Editing a nanobody against an OB-fold protein

The starting design is a nanobody that sets all three CDR loops against the strands and loops of its target, an OB-fold nucleic acid binding domain-containing protein from Paracoccaceae.

Target: MKKAILTSLSLAFPGMAFANLTIADLQPETQVTISGIVDRITDEDTFVLRDDSGEVEIYLGPNLVPVAVGSAVTVSGIVDDGLKLEIYAQSLETSEGETFTFQHDYN

Starting nanobody: QVQLVESGGGLVQAGGSLRLSCTASGYSLRYIRMAWYRQAPGKERELVAAISRRGSTAYADSVKGRFTISRDNTKNTVSLQMDSLKPEDTAVYYCNARTFDVENFTPLDFWGQGTQVTVSS

A model of the two together, with the target as the first chain:
């Protein structure tokens, strides 16, 4: 009845089977885990993640993007809807199982 | 701790201009979204203008074309240039910084104490 947002996998009942979270399903100020392809790197600390439903910027704080365009990754973090929807990433896992964690502490 | 200090408020005639400034200490504004909010007596606090960490801006409809938000990351400041002021712009103006504690998945909001802007007719 009340909407619930699942952080590791989004499952929606439509009357509804739950499904994996997609970029189109992202809700502001939620903790999410989402998978996709690195579509482009837009800054040393920011890349665009794309899936079949859309794209979203992934912001790593003061940390360099550790993956290349074309990489399949899973990102965990917080969705922010400031001026444009983006994810403040806590961690990133590659398809090979390598995990990166990101601190968002600037001092 | 992050501290935000506003300045530049005051009394001004309708049609005049003011420039508000907000200086941060304890955190670099370079990496965070900044905003100005205002609250008039008896009303809810409302967003006036926001600027992203990359410089993209957004404005409330009531101030578009009259107000300009900007930031200077070398001085760790954000400013609001307010032109063509109207009596309805009278309010306390608050500087806001927003980021996230990503380890704990929690929003972090920081607020200044506010600066009064009064526009007389």
């Amino acid at each position: 009845m009340k909407k619930a947002i699942l952080t590791s996998l989004s499952l929606a009942f439509p009357g509804m089977a739950f499904a994996n979270l997609t970029i189109a399903d992202l809700q502001p100020e939620t903790q999410v885990t989402i998978s996709g392809i690195v579509d482009r790197i837009t800054d040393e600390d920011t890349f665009v993640l794309r899936d079949d439903s859309g794209e979203v910027e992934i912001y790593l704080g003061p940390n360099l993007v550790p993956v290349a365009v074309g990489s399949a990754v899973t990102v965990s973090g917080i969705v922010d809807d400031g001026l444009k929807l983006e994810i403040y990433a806590q961690s990133l896992e590659t398809s090979e199982g390598e995990t990166f964690t990101f601190q968002h502490d600037y001092n | 701790q992050v501290q935000l200090v506003e300045s530049g408020g005051g009394l001004v005639q309708a049609g005049g201009s003011l420039r508000l400034s907000c200086t941060a200490s304890g955190y670099s504004l370079r990496y965070i979204r900044m905003a100005w909010y205002r609250q008039a007596p008896g009303k809810e606090r409302e967003l006036v203008a926001a600027i992203s960490r990359r410089g993209s801006t957004a404005y409330a409809d009531s101030v578009k074309g009259r107000f300009t938000i900007s930031r200077d990351n070398t001085k760790n400041t954000v400013s609001l240039q307010m032109d063509s002021l109207k009596p309805e712009d009278t309010a306390v103006y608050y500087c806001n910084a927003r980021t996230f504690d990503v380890e704990n998945f929690t929003p972090l909001d920081f607020w200044g104490q506010g600066t009064q802007v009064t526009v007389s007719s």

Numbering is sequential along each chain, rather than by an antibody scheme. Every structure and binding effect here is computed, not measured.

In CDR3, the binder's Phe100 rests on target Ile78, Asp80 and Tyr88, and its Phe105 on target Gln31, Gly77 and Gln90. Binder Arg53, Arg54 and Arg98 form salt bridges with target Glu86, Glu57 and Glu29 respectively. Each round edits the binder's baseline, the best design so far.

Q: Does Ser28→Phe + Ser52→Asn undermine what the baseline does well?

A: No, it is predicted to keep pace. Phe28 in CDR1 only grazes target Tyr106 and Asn107, while Asn52 in CDR2 sits against target Leu83 as serine did. The baseline stays.

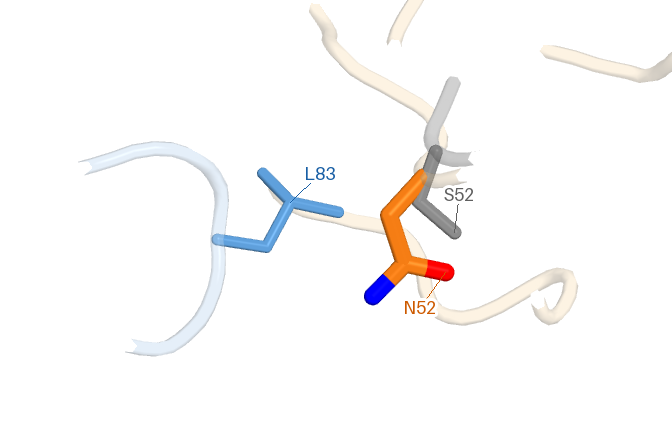
Ser52→Asn beside target Leu83, with the old side chain gray, the new one orange and target residues blue. In every panel, a dashed line is a polar contact in that particular model; only those that persist from model to model count as bonds in the text.

Q: If we introduce Ala58→Lys + Asp101→His, should we expect improvement?

A: No, expect a decline. Ala58 in CDR2 only brushed target Leu83, and Asp101 in CDR3 had no steady partner. The variant cannot be placed reliably, and those sparse contacts do not explain why.

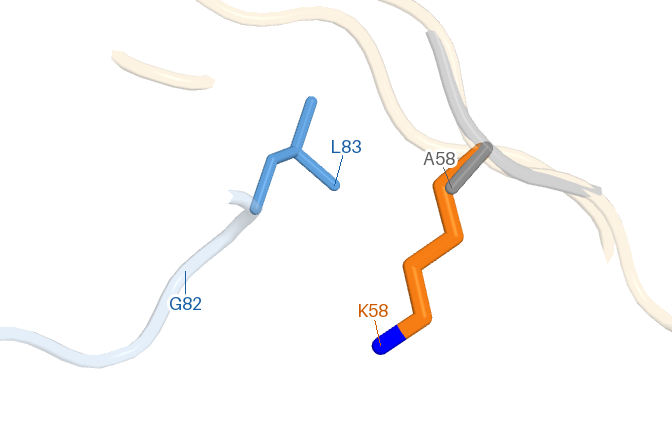
Ala58→Lys, laid onto the baseline pose, near target Gly82 and Leu83.

Q: Would Ser28→Thr + Tyr31→Phe likely compromise the binder's hold?

A: Yes, the predicted hold weakens. Ser28 had no consistent contact, and Tyr31, also in CDR1, only skimmed target Tyr59. The edits look conservative, yet no dependable pose emerges to reveal a cause.

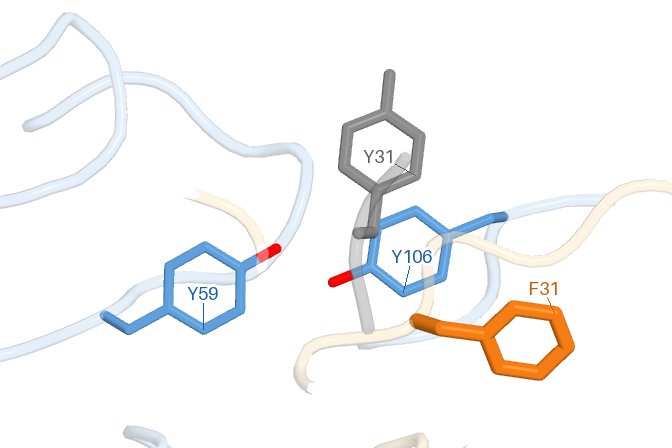
Tyr31→Phe, laid onto the baseline pose, near target Tyr59 and Tyr106.

Q: Is predicted binding worse or better with Arg33→Ile + Phe105→Met?

A: Worse. Arg33 in CDR1 lay against target Gly82, and Phe105 covered target Gln31, Gly77 and Gln90. Flexible methionine may replace a flat ring poorly, but the pose is uncertain and either edit could be responsible.

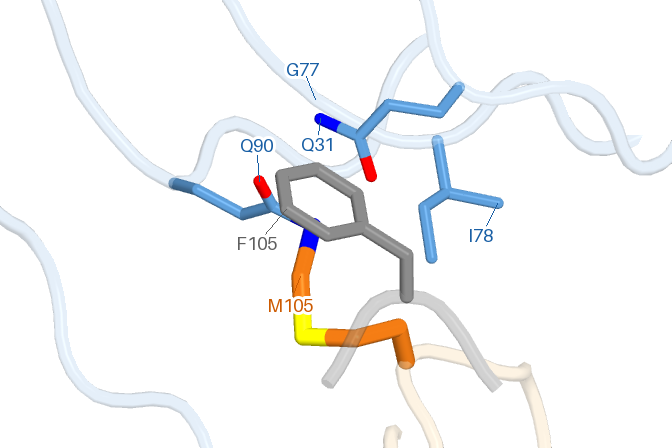
Phe105→Met near target Gln31, Gly77, Ile78 and Gln90.

Q: Does Ser52→Thr + Arg54→Lys undercut the baseline?

A: No, the prediction is about level. Thr52 still meets target Leu83, now joined by binder Ala58. Lys54 gives up arginine's hydrogen bond to target Thr42 and salt bridge to Glu57, suggesting that these are dispensable or compensated. The baseline stays.

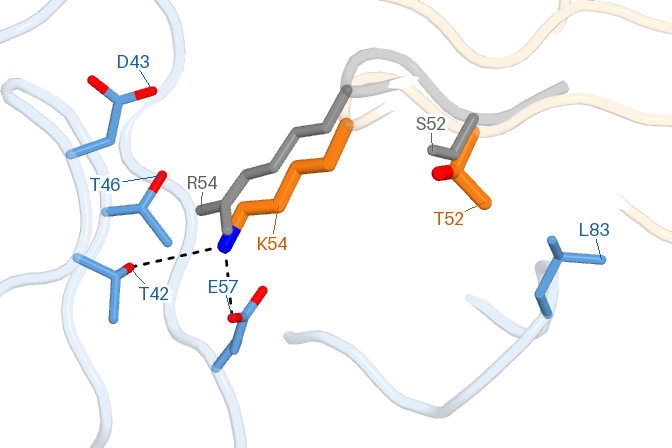
Arg54→Lys + Ser52→Thr near target Thr42, Glu57 and Leu83.

Q: If we introduce Ser56→Asp + Phe100→Tyr, should the binder improve?

A: Yes, improvement is expected. Tyr100 keeps the ring contacts with target Ile78, Asp80 and Tyr88, and adds hydrogen bonds to Asp80 and Asp81, including the latter's backbone. A ring with a hydroxyl plausibly suits this greasy patch with an acidic rim. Asp56 in CDR2, like serine, hardly reaches target Leu83, and Arg54 loses its bond to target Thr42. Tyrosine is the likelier contributor, though it is not tested alone. This becomes the baseline.

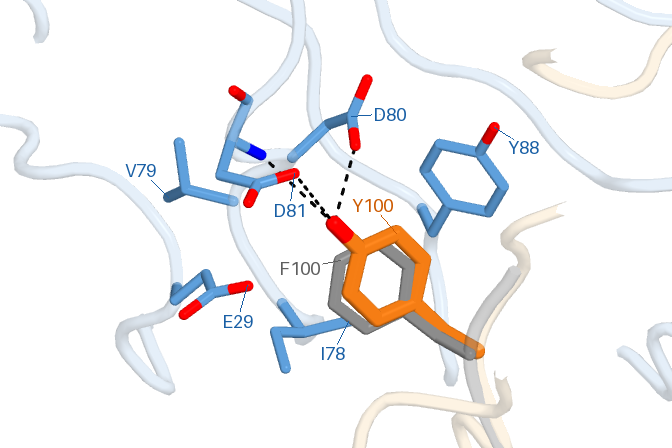
Phe100→Tyr among target Ile78, Asp80, Asp81 and Tyr88.

Q: Would Ser52→Leu + Tyr100→Lys likely loosen the hold?

A: Yes, severely, in the prediction. Ser52 only grazed target Leu83, whereas Tyr100 supplied both packing and hydrogen bonds. Lysine might seem suited to the nearby aspartates, but it lacks a ring, and the variant finds no reliable pose.

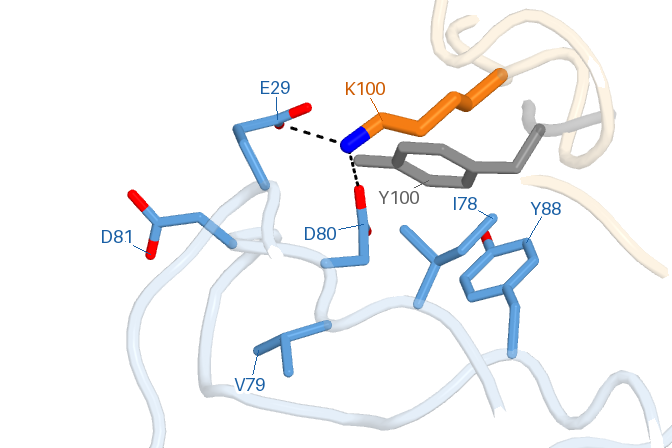
Tyr100→Lys near target Ile78, Asp80, Asp81 and Tyr88.

Q: Is modelled binding worse or better with Ser52→Leu + Tyr100→His?

A: Far worse, again without a trustworthy pose. Histidine's smaller, more polar ring may fail to span target Ile78, Tyr88 and the aspartates. Leu52 appears in both this round and the previous one, however, so it could share the blame.

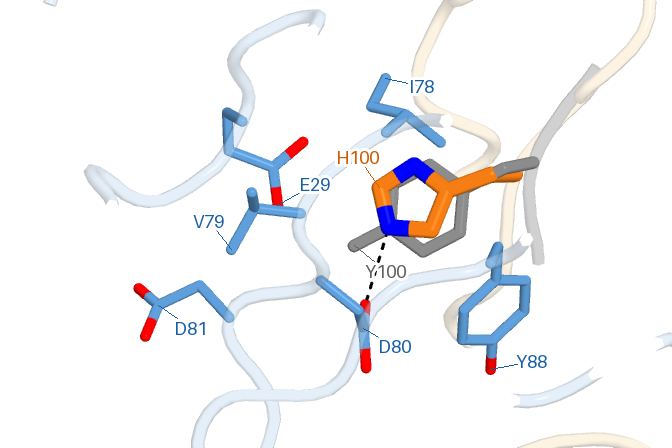
Tyr100→His near target Ile78, Asp80, Asp81 and Tyr88.

Q: Does Tyr100→Lys + Phe105→Gln undermine the baseline's strengths?

A: Yes, the predicted loss is large. Both CDR3 rings that lay on the target's strands are gone, and the binder's placement becomes uncertain. Every replacement of Tyr100 so far accompanies a steep fall, which suggests that it is an anchor.

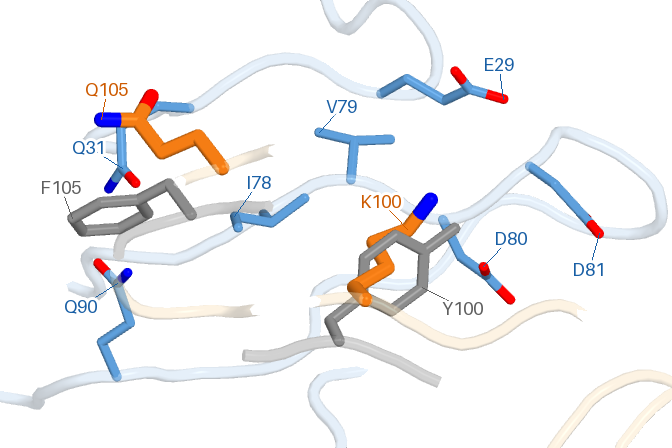
Tyr100→Lys + Phe105→Gln near target Gln31, Ile78, Asp80 and Gln90.

Q: With Tyr27→Arg + Ser52→Arg, should we expect a better binder?

A: No, expect a worse one. Tyr27 in CDR1 leaned on target Tyr106, while Arg27 merely brushes Asp105. Arg52 approaches target Glu57 and Glu86 without forming a salt bridge. Binder Tyr31 moves against target Tyr106, but apparently cannot make up the difference. Placing positive charge near acids does not guarantee pairing.

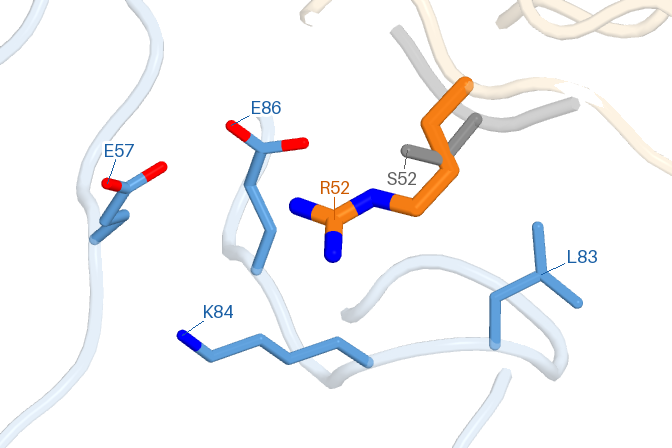
Ser52→Arg near target Glu57, Leu83, Lys84 and Glu86.

Q: Would Ile32→Phe + Ala58→Lys likely compromise the hold?

A: Unlikely; the hold would probably tighten. Ile32 in CDR1 had no steady partner, but Phe32 settles against target Tyr106, ring against ring. Binder Val102 and Phe105 also gain target Ala89 and Ile78 respectively, although Tyr100 loses its bond to target Asp80. Lys58 gives up alanine's contact with target Leu83, so the added packing is the more plausible explanation. Both edits enter the baseline.

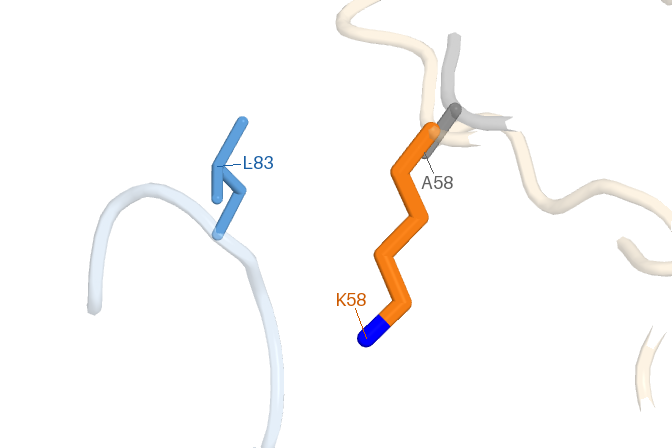
Ala58→Lys near target Leu83.

Q: Is predicted binding worse or better with Phe105→Val + Pro107→Asp?

A: Much worse. Val105 keeps target Gln31 and Ile78 but loses Gly77 and Gln90, as though too short to cover the surface. Pro107 in CDR3 skimmed target Glu29, while Asp107 skims Met1 and Lys2; losing proline may also loosen the loop. Despite new CDR1 contacts, Tyr100 loses its bond to the backbone of target Asp81.

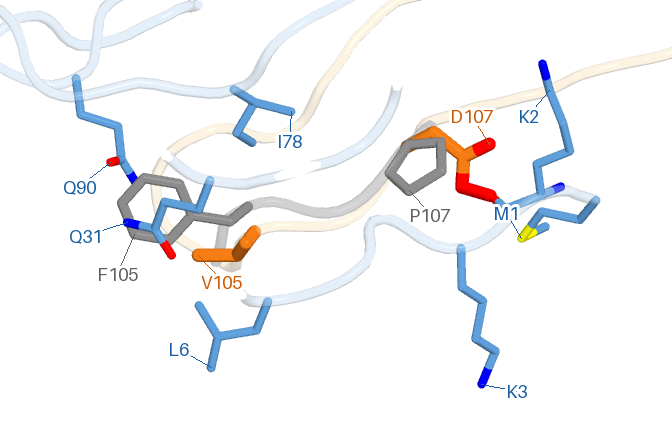
Phe105→Val + Pro107→Asp near target Met1, Lys2, Gln31, Ile78 and Gln90.

Q: Does Arg54→Leu + Thr106→Glu erode what the baseline does well?

A: Yes, the prediction declines. Leu54 trades the salt bridge with target Glu57 for simple packing. The binder's position 106, in CDR3, hardly touches target Ile78 either way, but binder Arg98 loses a salt bridge to target Asp81. Extra negative charge may be unwelcome near this acidic surface, though the edits cannot be separated.

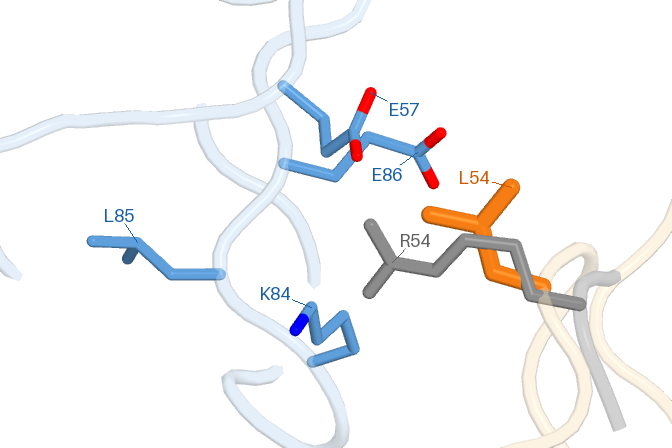
Arg54→Leu near target Glu57, Lys84 and Glu86.

Q: If we introduce Tyr31→Gly + Arg54→Leu, should we expect improvement?

A: Yes, a gain is expected. Tyr31 rested on target Pro62, whereas Gly31 hydrogen-bonds through its backbone to target Tyr88. Removing the side chain perhaps lets CDR1 approach more closely. Leu54 again lies against target Glu57, and Arg53 gains a hydrogen bond to target Thr46. Leucine is evidently tolerated here, casting suspicion on Glu106 in the previous round. This is the new baseline.

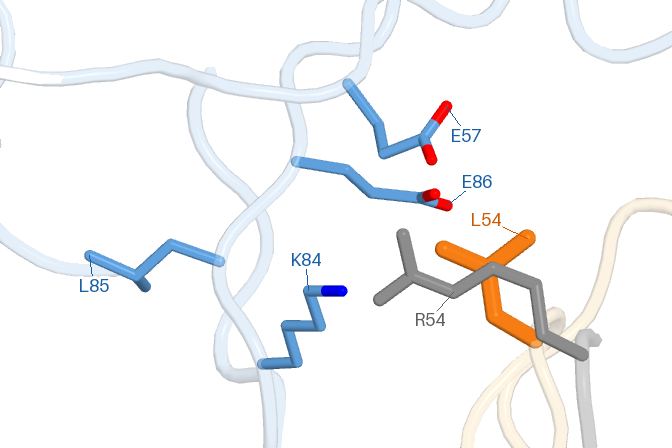
Arg54→Leu beside target Glu57, with Lys84, Leu85 and Glu86 also drawn.

Q: Would Gly31→Tyr + Arg33→Ile likely weaken the hold?

A: Yes, the predicted hold suffers greatly. Tyr31 touches target Pro62 and Tyr106 but forfeits the backbone bond to Tyr88. Ile33 exchanges a salt bridge with target Asp81 for packing on Gly82 and Leu83. Binder Phe32 also leaves target Tyr106, and the contacts gained elsewhere seem insufficient compensation.

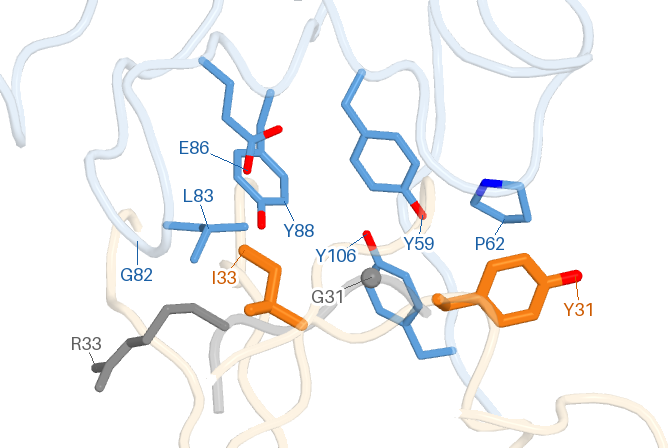
Arg33→Ile + Gly31→Tyr near target Pro62, Gly82, Leu83, Tyr88 and Tyr106.

Q: Is computed binding worse or better with Arg53→Ile + Thr106→Ile?

A: Far worse. Arg53 in CDR2 hydrogen-bonded to target Thr46, lay along Tyr59 and paired with Glu86. Isoleucine offers only packing, against target Tyr59 and Tyr88, and binder Asp56 now sits near the like charge of target Glu86. Ile106 remains peripheral, so the lost arginine is the likelier cause.

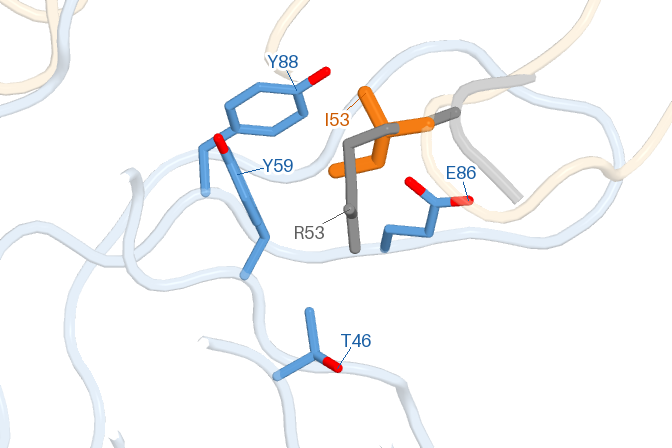
Arg53→Ile near target Thr46, Tyr59, Glu86 and Tyr88.

Q: Does Gly31→Tyr + Thr99→Val undermine the baseline?

A: Yes, by a wide predicted margin. Tyr31 again loses the backbone bond to target Tyr88 and makes only glancing contacts. Val99 in CDR3 resembles threonine in shape and still meets target Tyr106, but has no hydroxyl to hydrogen-bond with it. Either loss could matter.

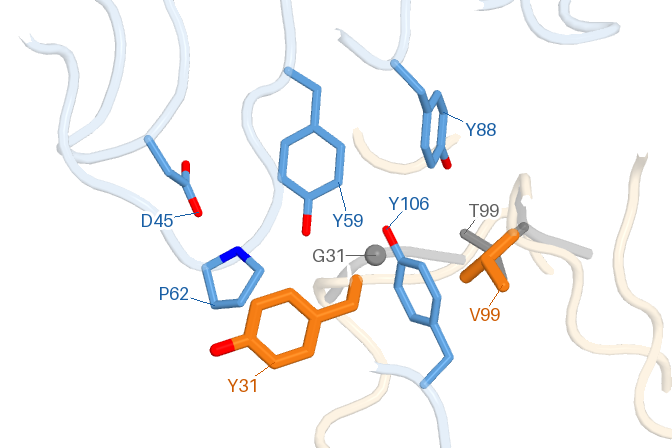
Gly31→Tyr + Thr99→Val near target Tyr59, Pro62, Tyr88 and Tyr106.

The best design overall carries Tyr31→Gly + Ile32→Phe + Arg54→Leu + Ser56→Asp + Ala58→Lys + Phe100→Tyr. It is predicted to bind far better than the start, with a confidently modelled interface.

Final nanobody: QVQLVESGGGLVQAGGSLRLSCTASGYSLRGFRMAWYRQAPGKERELVAAISRLGDTKYADSVKGRFTISRDNTKNTVSLQMDSLKPEDTAVYYCNARTYDVENFTPLDFWGQGTQVTVSS

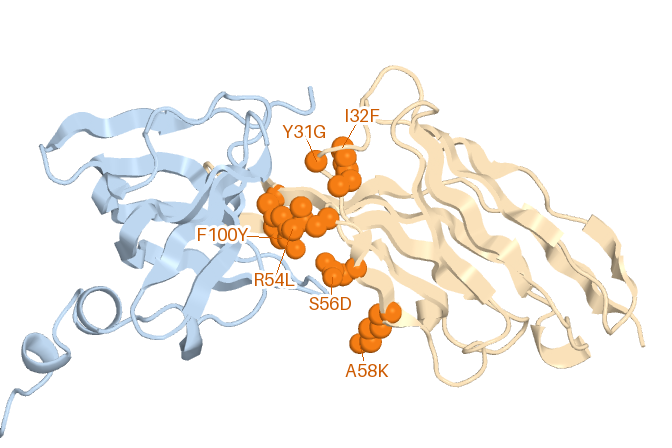
The whole final complex, with the target pale blue, the binder pale orange and side chains that differ from the start as orange spheres.

For this target, the predictions favor two rings in the binder's CDR3: Tyr100 over target Ile78 and Tyr88, bonding to Glu29 and the Asp81 backbone, and Phe105 across target Gln31, Gly77, Ile78 and Gln90. They favor surrounding target Tyr106 with the binder's aromatic Tyr27 and Phe32 and hydrogen-bonding Thr99, and keeping binder position 31 small so that its backbone can reach target Tyr88.

They also favor arginines that actually pair with the target's acids: binder Arg30 with Asp43 and Asp45, Arg33 with Asp81, Arg53 with Glu86 and Arg98 with Glu29. Binder position 54 is more permissive, and 52 accepts small polar residues. With the caution that every edit was tested in a pair, the predictions argue against shrinking the CDR3 rings, putting bulk at binder positions 31 or 52, replacing Arg33 or Arg53 with hydrophobic residues, or adding acids at binder positions 106 and 107.